# Mutating a minibinder against a dirigent protein

The target is a dirigent protein from Marchantia polymorpha.

Target sequence: MELKAVKFSYYLHDDLVPPNVTAVLVAGAGGSLTGQSSLGNIIVFDSFLRKTSSNASALIGHGSGEIVTLNDPVERFITFVHDITISGYSGTISASGRFNFTAPSWELGINSGTGSFRGARGYFTASMISLNPSFPILNRLADLFLRLRLLRAIGFSSVGIVVP

Starting binder sequence: MSDREERNRLILRALDLIQRFKADPGDREVKRQLIAHLKEALSKPHLFAPYQRNMLREALEEVEAA

Computed backbone of the complex, before any changes:
């Protein structure tokens, strides 16, 4: 089976200052939502996905899930779903992994997808691109690298798979 | 302290100070600590990738303008 390679770049926007926060601590001993932490906190998030790093740019979806804090203060375990419409594709992408958020970038593997992303394989490469001391939003760049099965709709007598 | 550990410490502290600054932008002591910390991080460019150095520089400029 051959898959089409596609790449999307988009931005996760978080607001960590009340009243319209996108992340909350829901379990554990407490501490910072970002920065110093200890093992055992659970943070739930529902972030905006936008086309650029500007909070005025087009909303293209939502990224939601949870992060747990680990013994290593710079490492996290994350599991999430991006519900996204981009470049004519629409659906959800599920991913999870352990990462160091102070690294220049990090990689998370794709678990599954729905809609346009059904049967997709791939990974995210993500980077923190702004600390934004004056604004409530913490921005991250996500580069999504996918191998998609391009399935023809119901139609002609033979099913063809388009290769990129 | 290794370069990786020092980078980790500098970024963790910056994130903590930024969160405190966003929660109370009128706190002059937090603002002072944040500016000093960002300047310390920028004085050690070998610890950071170019992308991270840009992030730190932009943060410092934004705090100083606030």
């Amino acid at each position: 089976m051959e898959l089409k390679a596609v790449k999307f770049s988009y931005y996760l926007h978080d607001d960590l200052v009340p009243p319209n926060v996108t992340a909350v601590l829901v379990a554990g001993a407490g501490g910072s939502l970002t920065g110093q932490s200890s093992l055992g906190n659970i943070i739930v998030f529902d972030s905006f996905l936008r086309k650029t790093s500007s909070n005025a740019s087009a909303l293209i979806g939502h990224g939601s899930g949870e992060i747990v804090t680990l013994n290593d203060p710079v490492e996290r375990f994350i599991t999430f779903v991006h519900d996204i419409t981009i470049s004519g594709y629409s659906g959800t992408i599920s991913a999870s992994g352990r990462f160091n958020f102070t690294a220049p970038s990090w990689e998370l593997g794709i678990n599954s997808g729905t809609g346009s992303f059904r049967g997709a394989r791939g990974y995210f490469t993500a980077s923190m691109i702004s600390l934004n001391p004056s604004f409530p939003i913490l921005n991250r760049l996500a580069d999504l690298f996918l191998r998609l099965r391009l399935l023809r709709a119901i139609g002609f007598s033979s099913v063809g798979i388009v290769v990129p | 302290m290794s370069d990786r550990e020092e980078r980790n410490r500098l970024i963790l502290r910056a994130l903590d100070l930024i969160q405190r600054f966003k929660a109370d932008p009128g706190d002059r002591e937090v603002k002072r600590q944040l500016i000093a910390h960002l300047k310390e991080a920028l004085s050690k460019p070998h610890l950071f990738a170019p992308y991270q150095r840009n992030m730190l520089r932009e943060a410092l400029e934004e705090v100083e303008a606030a």

All structures and effects on binding described here are computed predictions, and none has been measured.

## 1. Is the I11N+E62I mutant predicted to bind more tightly than the starting design?

No, less tightly. The starting design remains the template, the best design so far and the one each mutant is made from. Binder I11, in helix 1, rests against target T102. Binder E62, in helix 3, lies along target loop residues N132 to F135 and hydrogen-bonds to the backbone of S134.

The mutant cannot be placed reliably on the target. Asparagine makes a nonpolar contact polar, and isoleucine cannot form a side-chain hydrogen bond, so either mutation could be responsible.

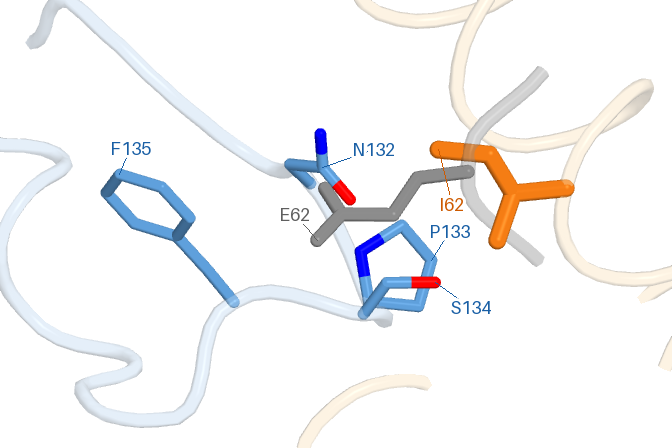
E62I beside target N132, P133, S134 and F135, with the old side chain gray, the new one orange and target residues blue. These views use one predicted model apiece and draw its polar contacts as dashes; the discussion ignores those that don't recur across predictions.

## 2. Gain, loss or no change from K22W+L34H?

A predicted loss. Binder K22, in helix 1, touches target V17, P133, F135 and P136 and hydrogen-bonds to the backbone of N132 and F135. Binder L34, in helix 2, only grazes target P133.

No dependable model of the complex emerges. A rigid tryptophan may fit this loop poorly, or histidine may disturb packing between the binder's helices.

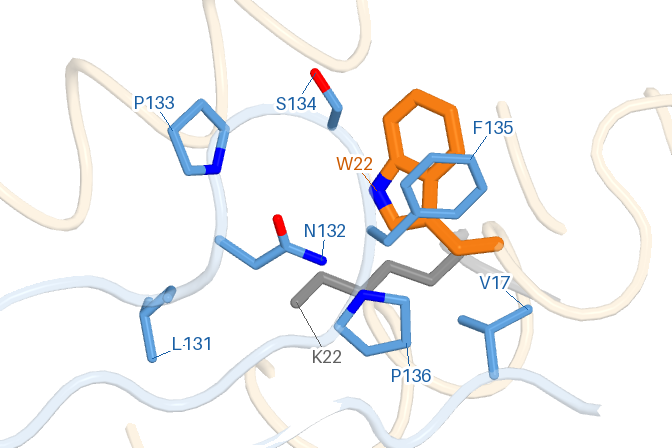
K22W with target V17 and the loop from L131 to P136.

## 3. Should I expect L15R+A59L to leave binding intact, or change it?

Expect a change for the worse. Binder L15, in helix 1, sits among target G35, F101 and L131, while binder A59, in helix 3, meets target L131 and P133.

The mutant's position on the target is uncertain. Burying a charged arginine in this hydrophobic patch is plausibly costly, though this pair does not separate that cost from the added bulk at 59.

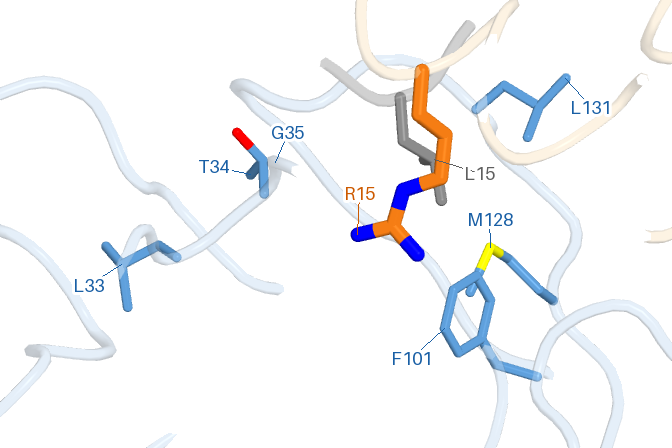
L15R among target G35, F101, M128 and L131.

## 4. Is R4L+A66P worth synthesizing if my goal is tighter binding?

No, it is predicted to bind worse. Binder R4, in helix 1, forms a salt bridge with target E75, and the binder's last residue, A66, brushes target S134.

Leucine cannot pair with a charge, and proline constrains the end of the chain. With no trustworthy structure for the mutant complex, the cause stays open.

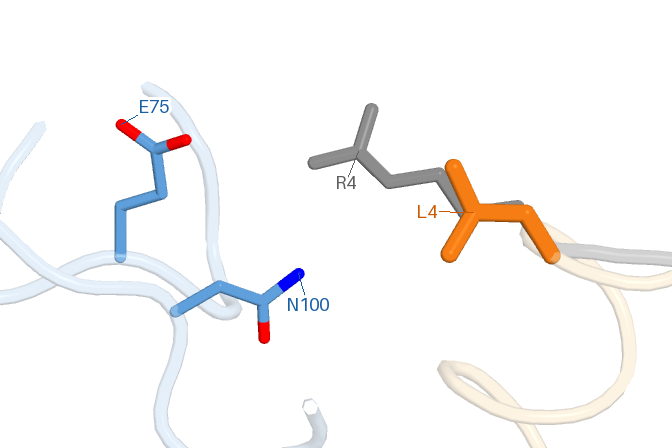
R4L near target E75 and N100.

## 5. Does L15H+Q52L bind more tightly than the template in the prediction?

No, less tightly. Histidine puts a polar ring where binder L15 meets the hydrophobic target residues F101 and L131. Binder Q52, in helix 3, lies against target P104 and hydrogen-bonds to the backbone of T102, which a leucine side chain cannot do.

The mutant finds no clear binding position. Both mutations appear to mismatch their surroundings, and their effects cannot be separated.

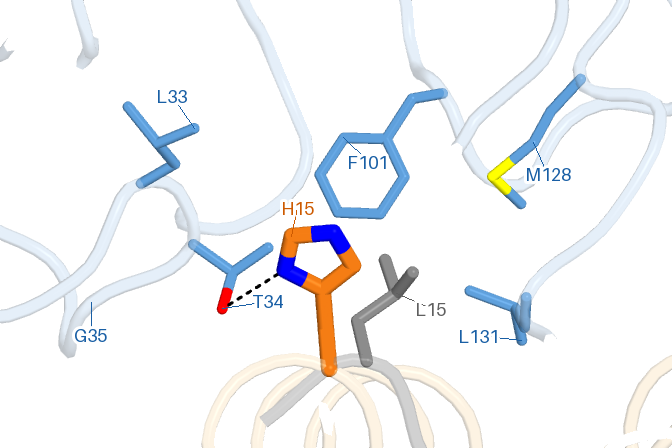
L15H facing target T34, G35, F101 and L131.

## 6. Does M55V+L56K bring a gain, a loss or no change?

A loss in predicted binding. Binder M55, in helix 3, stretches across target M128, I129, S130 and L131. Its neighbour L56 makes only slight contact with target L131.

The modelled complex is unreliable. Valine may be too short to cover the same stretch and is less suited to a helix, while lysine brings a charge close to a nonpolar surface.

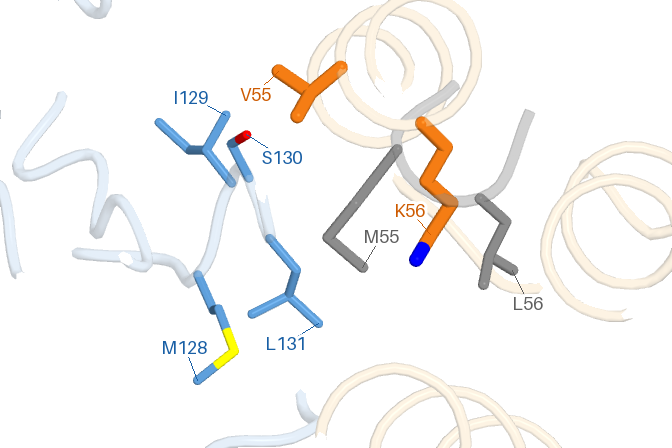
M55V+L56K alongside target M128 to L131.

## 7. Should I expect A14L+F21G to preserve binding, or alter it?

Alter it, with weaker binding predicted. Both positions lie in binder helix 1, where A14 hardly reaches target L131 and F21 leans on target P133.

No convincing placement is found for the mutant. Glycine removes the ring and may loosen the helix, and leucine may crowd the space that alanine occupies.

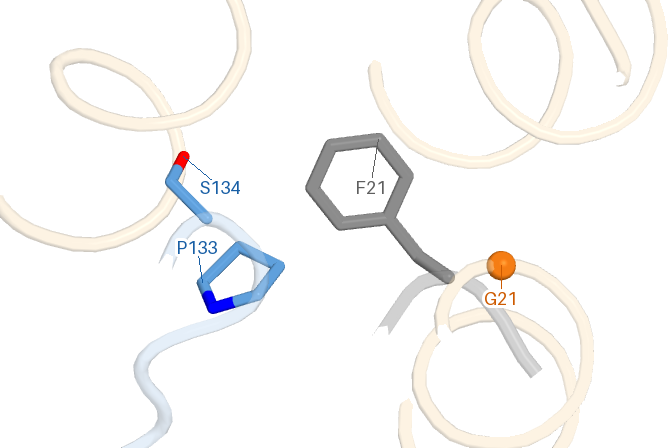
F21G next to target P133 and S134.

## 8. For tighter binding, is K22F+M55R worth making?

No, its computed binding is worse. Phenylalanine lacks the amino group that binder K22 offers to the backbone of target N132 and F135. Arginine brings a charge where binder M55 covers target M128 to L131.

How this mutant sits is unresolved. Both aromatic replacements at 22 appear in poorer mutants, but each comes with another mutation that could explain the result.

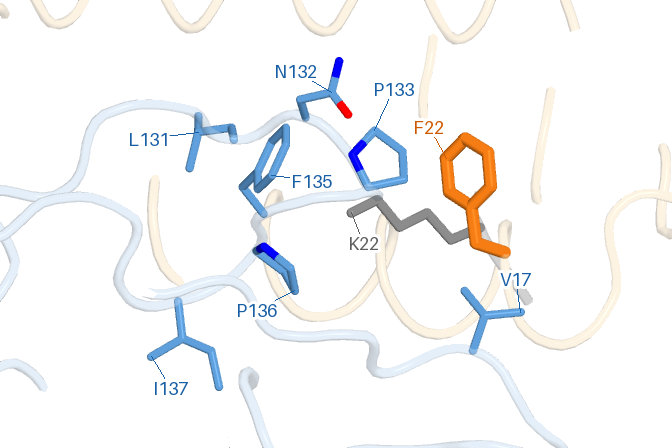
K22F with target V17, N132, P133 and F135.

## 9. Is R7Q+M55E expected to hold the target more tightly than the template does?

No, less tightly. Binder R7, in helix 1, only skims target N100 and T102, whereas binder M55 lies closely against target M128 to L131.

The mutant's placement is again doubtful. Valine, arginine and glutamate at 55 all accompany losses, which suggests a preference for a long, uncharged side chain, although none is tested alone.

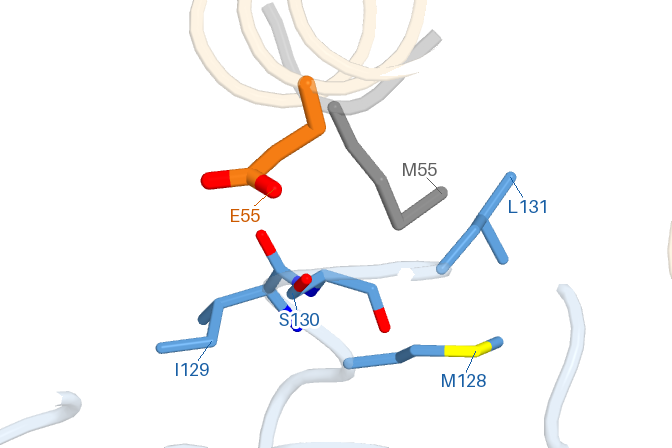
M55E beside target M128 to L131, with the mutant laid onto the template's pose.

## 10. Gain, loss or no change from N8G+Q19E?

A large predicted gain. This mutant becomes the template, carrying both helix 1 mutations forward. Binder N8 touches target V74 and hydrogen-bonds to T102, whereas G8 scarcely meets either. Binder Q19 hydrogen-bonds to target T34, while E19 instead rests against target S32 and bonds to it.

Nearby, binder L15 adds contact with target T34, and binder D16 gains packing and a backbone hydrogen bond at target Q36. Binder A49 and E62 lose touch with target P104 and N132, respectively. Glycine may let helix 1 settle differently, and glutamate is a good acceptor for a serine hydroxyl, but neither can be credited alone.

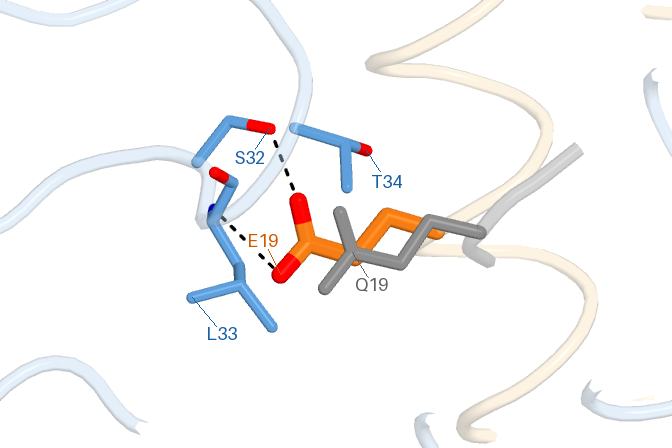
Q19E beside target S32, L33 and T34.

## 11. Should I expect F21D+K22T to leave binding intact, or change it?

Expect it to stay about intact, so the template is kept. Binder F21 touches target P133, but D21 has no stable partner. Binder T22 still meets target P133, without the lysine's hydrogen bonds to the backbone of N132 and F135.

Binder A59 and V63 also lose target P133, and binder D16 loses its bond to target Q36. These losses do not explain the even outcome, which suggests that neither F21 nor K22 is essential in this template.

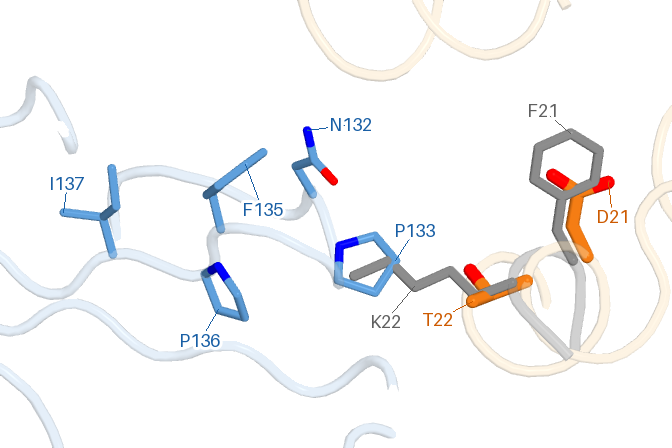
F21D+K22T near target N132, P133, F135 and P136.

## 12. Is K22R+Y51H worth synthesizing if I want tighter binding?

Yes, likely worth it: predicted binding is far better, and both mutations join the template. Binder R22 hydrogen-bonds to the backbone of target L131, replacing the lysine's bonds to N132 and F135 and its contact with P133. In helix 3, binder H51 keeps the tyrosine's packing against target P104 and S127 and its bond to the P104 backbone, but drops the bond to S127.

Binder A49 regains target P104, and binder E62 gains a bond to the backbone of target S134. Arginine's reach or histidine's smaller ring may seat the binder better.

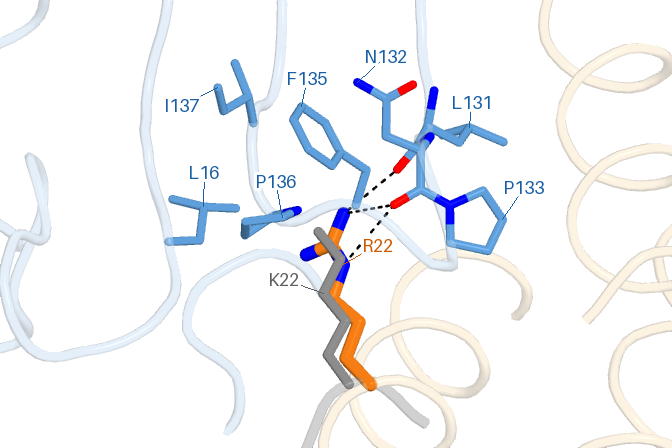
K22R with target L16, L131, N132, P133 and F135.

## 13. Is M55R+L56M predicted to bind more tightly than the template?

No, far less tightly. Binder M55 spans target M128 to L131, whereas R55 touches only I129 and bonds to its backbone. Binder M56, like the leucine, just grazes target L131. Binder R7 and D16 lose their bonds to the backbone of target T102 and Q36, respectively, and D16 also leaves target G35.

The new hydrogen bond seems a poor exchange for methionine's broad packing, in line with the other mutants at 55, though L56M may contribute.

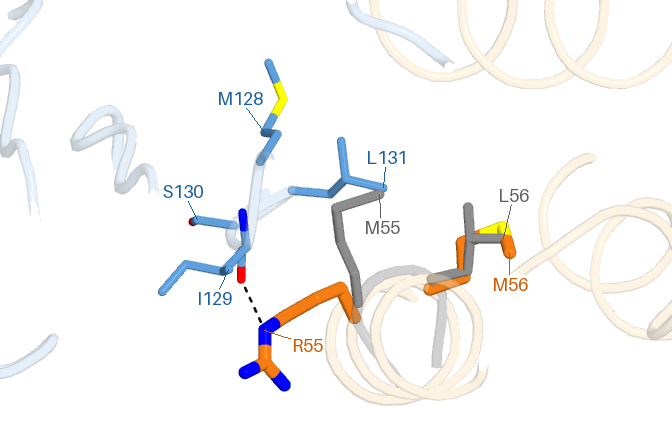
M55R+L56M against target M128, I129, S130 and L131.

## 14. Gain, loss or no change from R4A+A59L?

Essentially no predicted change, and the template stays. Binder A4 gives up the arginine's salt bridges with target D72 and E75. Binder L59 keeps target P133 but loses L131. Binder L12 and D16 lose contact with target G35, and the bond to target Q36 goes too.

The salt bridges may add little, as is common when water competes for the charges, or the mutations may offset each other. Tolerance of A59L here points toward L15R as the trouble in mutant 3, although the templates differ.

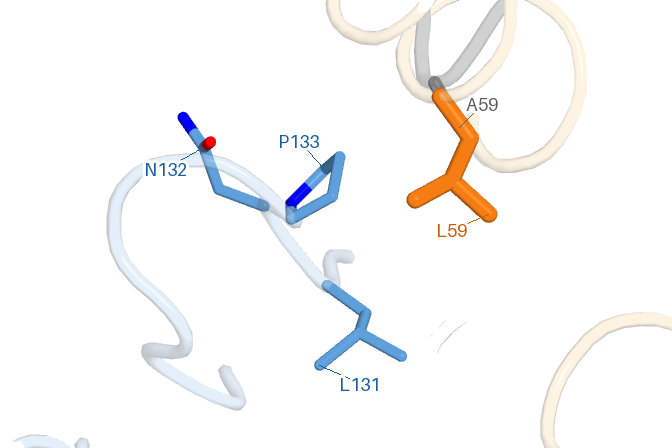
A59L beside target L131, N132 and P133.

## 15. Should I expect binding to stay the same with D16N+A49M, or change?

Expect a large change for the worse. Binder D16, in helix 1, touches target G35 and Q36 and bonds to the Q36 backbone, while N16 makes no lasting contact. In a binder loop, M49 meets target P104 as alanine does.

Binder R22 picks up target V17, but binder E19 loses its packing against target S32, and binder Q52 and E62 lose bonds to the backbone of target A103 and S134, respectively. Aspartate's charge may matter, or methionine's bulk may shift the binder. The Q36 bond alone is an unlikely explanation, since mutants 11 and 14 lose it with little effect.

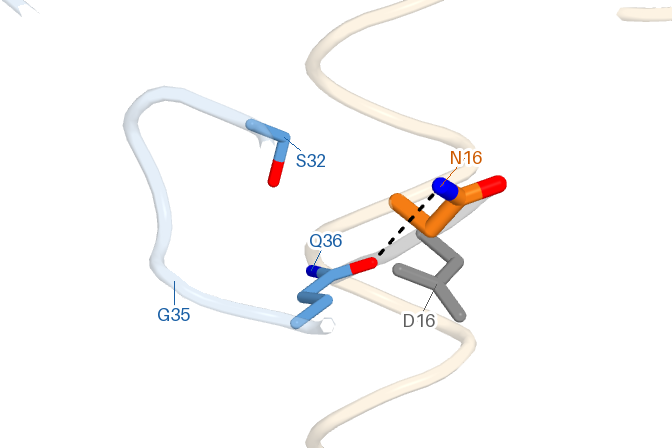
D16N near target S32, G35 and Q36.

## 16. Is E19Y+Q52I worth making in pursuit of tighter binding?

No, it is predicted to bind far worse. Binder E19 hydrogen-bonds to target S32 and the L33 backbone, whereas Y19 lies against target L16, T34 and I137. Binder Q52 bonds to the backbone of target T102 and A103 and touches P104, and I52 keeps none of this.

Helix 1 contacts also rearrange: binder R4 and E5 gain target V74 and P73, respectively, binder R7 trades its bond to target T102 for packing, and binder L12 loses target G35 and P73. The new packing apparently cannot replace the polar anchors.

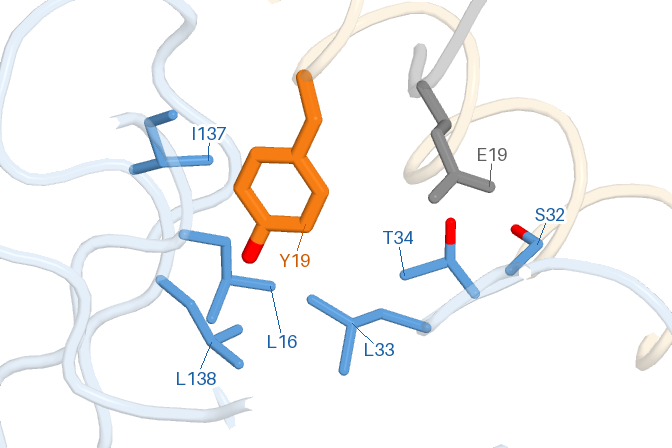
E19Y among target L16, S32, L33, T34 and I137.

## The best design and what the target wants

The best design is mutant 12, which carries N8G+Q19E+K22R+Y51H. It is predicted to bind far better than the start, with a confidently modelled interface.

Final binder sequence: MSDREERGRLILRALDLIERFRADPGDREVKRQLIAHLKEALSKPHLFAPHQRNMLREALEEVEAA

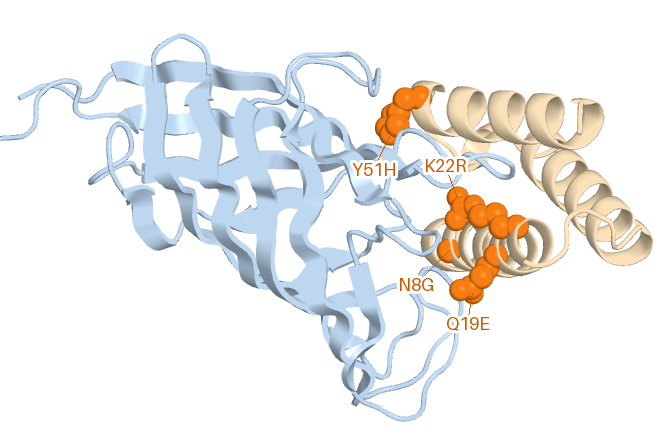
The final complex, with the target pale blue, the binder pale orange and side chains that differ from the start as orange spheres.

The predictions favor a binder that lays helices 1 and 3 across a site made mostly of loops. Its centre is nonpolar: binder I11, L12, L15 and I18 cover the surface around target V74, F101, T102 and L131, and the long, uncharged M55 spans target M128 to L131.

Around that centre, they favor hydrogen-bonding side chains, many directed at target backbone: acidic D16, E19 and E62, along with R22, H51 and Q52. Binder G8 is favored together with E19, and R22 together with H51. Because all mutations come in pairs, single-position preferences remain inferences. Binder positions 4, 21 and 59 appear more permissive, and 22 accepts threonine in place of lysine alongside F21D.

The predictions argue against polar or charged residues at binder position 15, short or charged ones at 55, and aliphatic ones at 52. Aromatic residues at 19 or 22 and the D16N+A49M pair are also best avoided.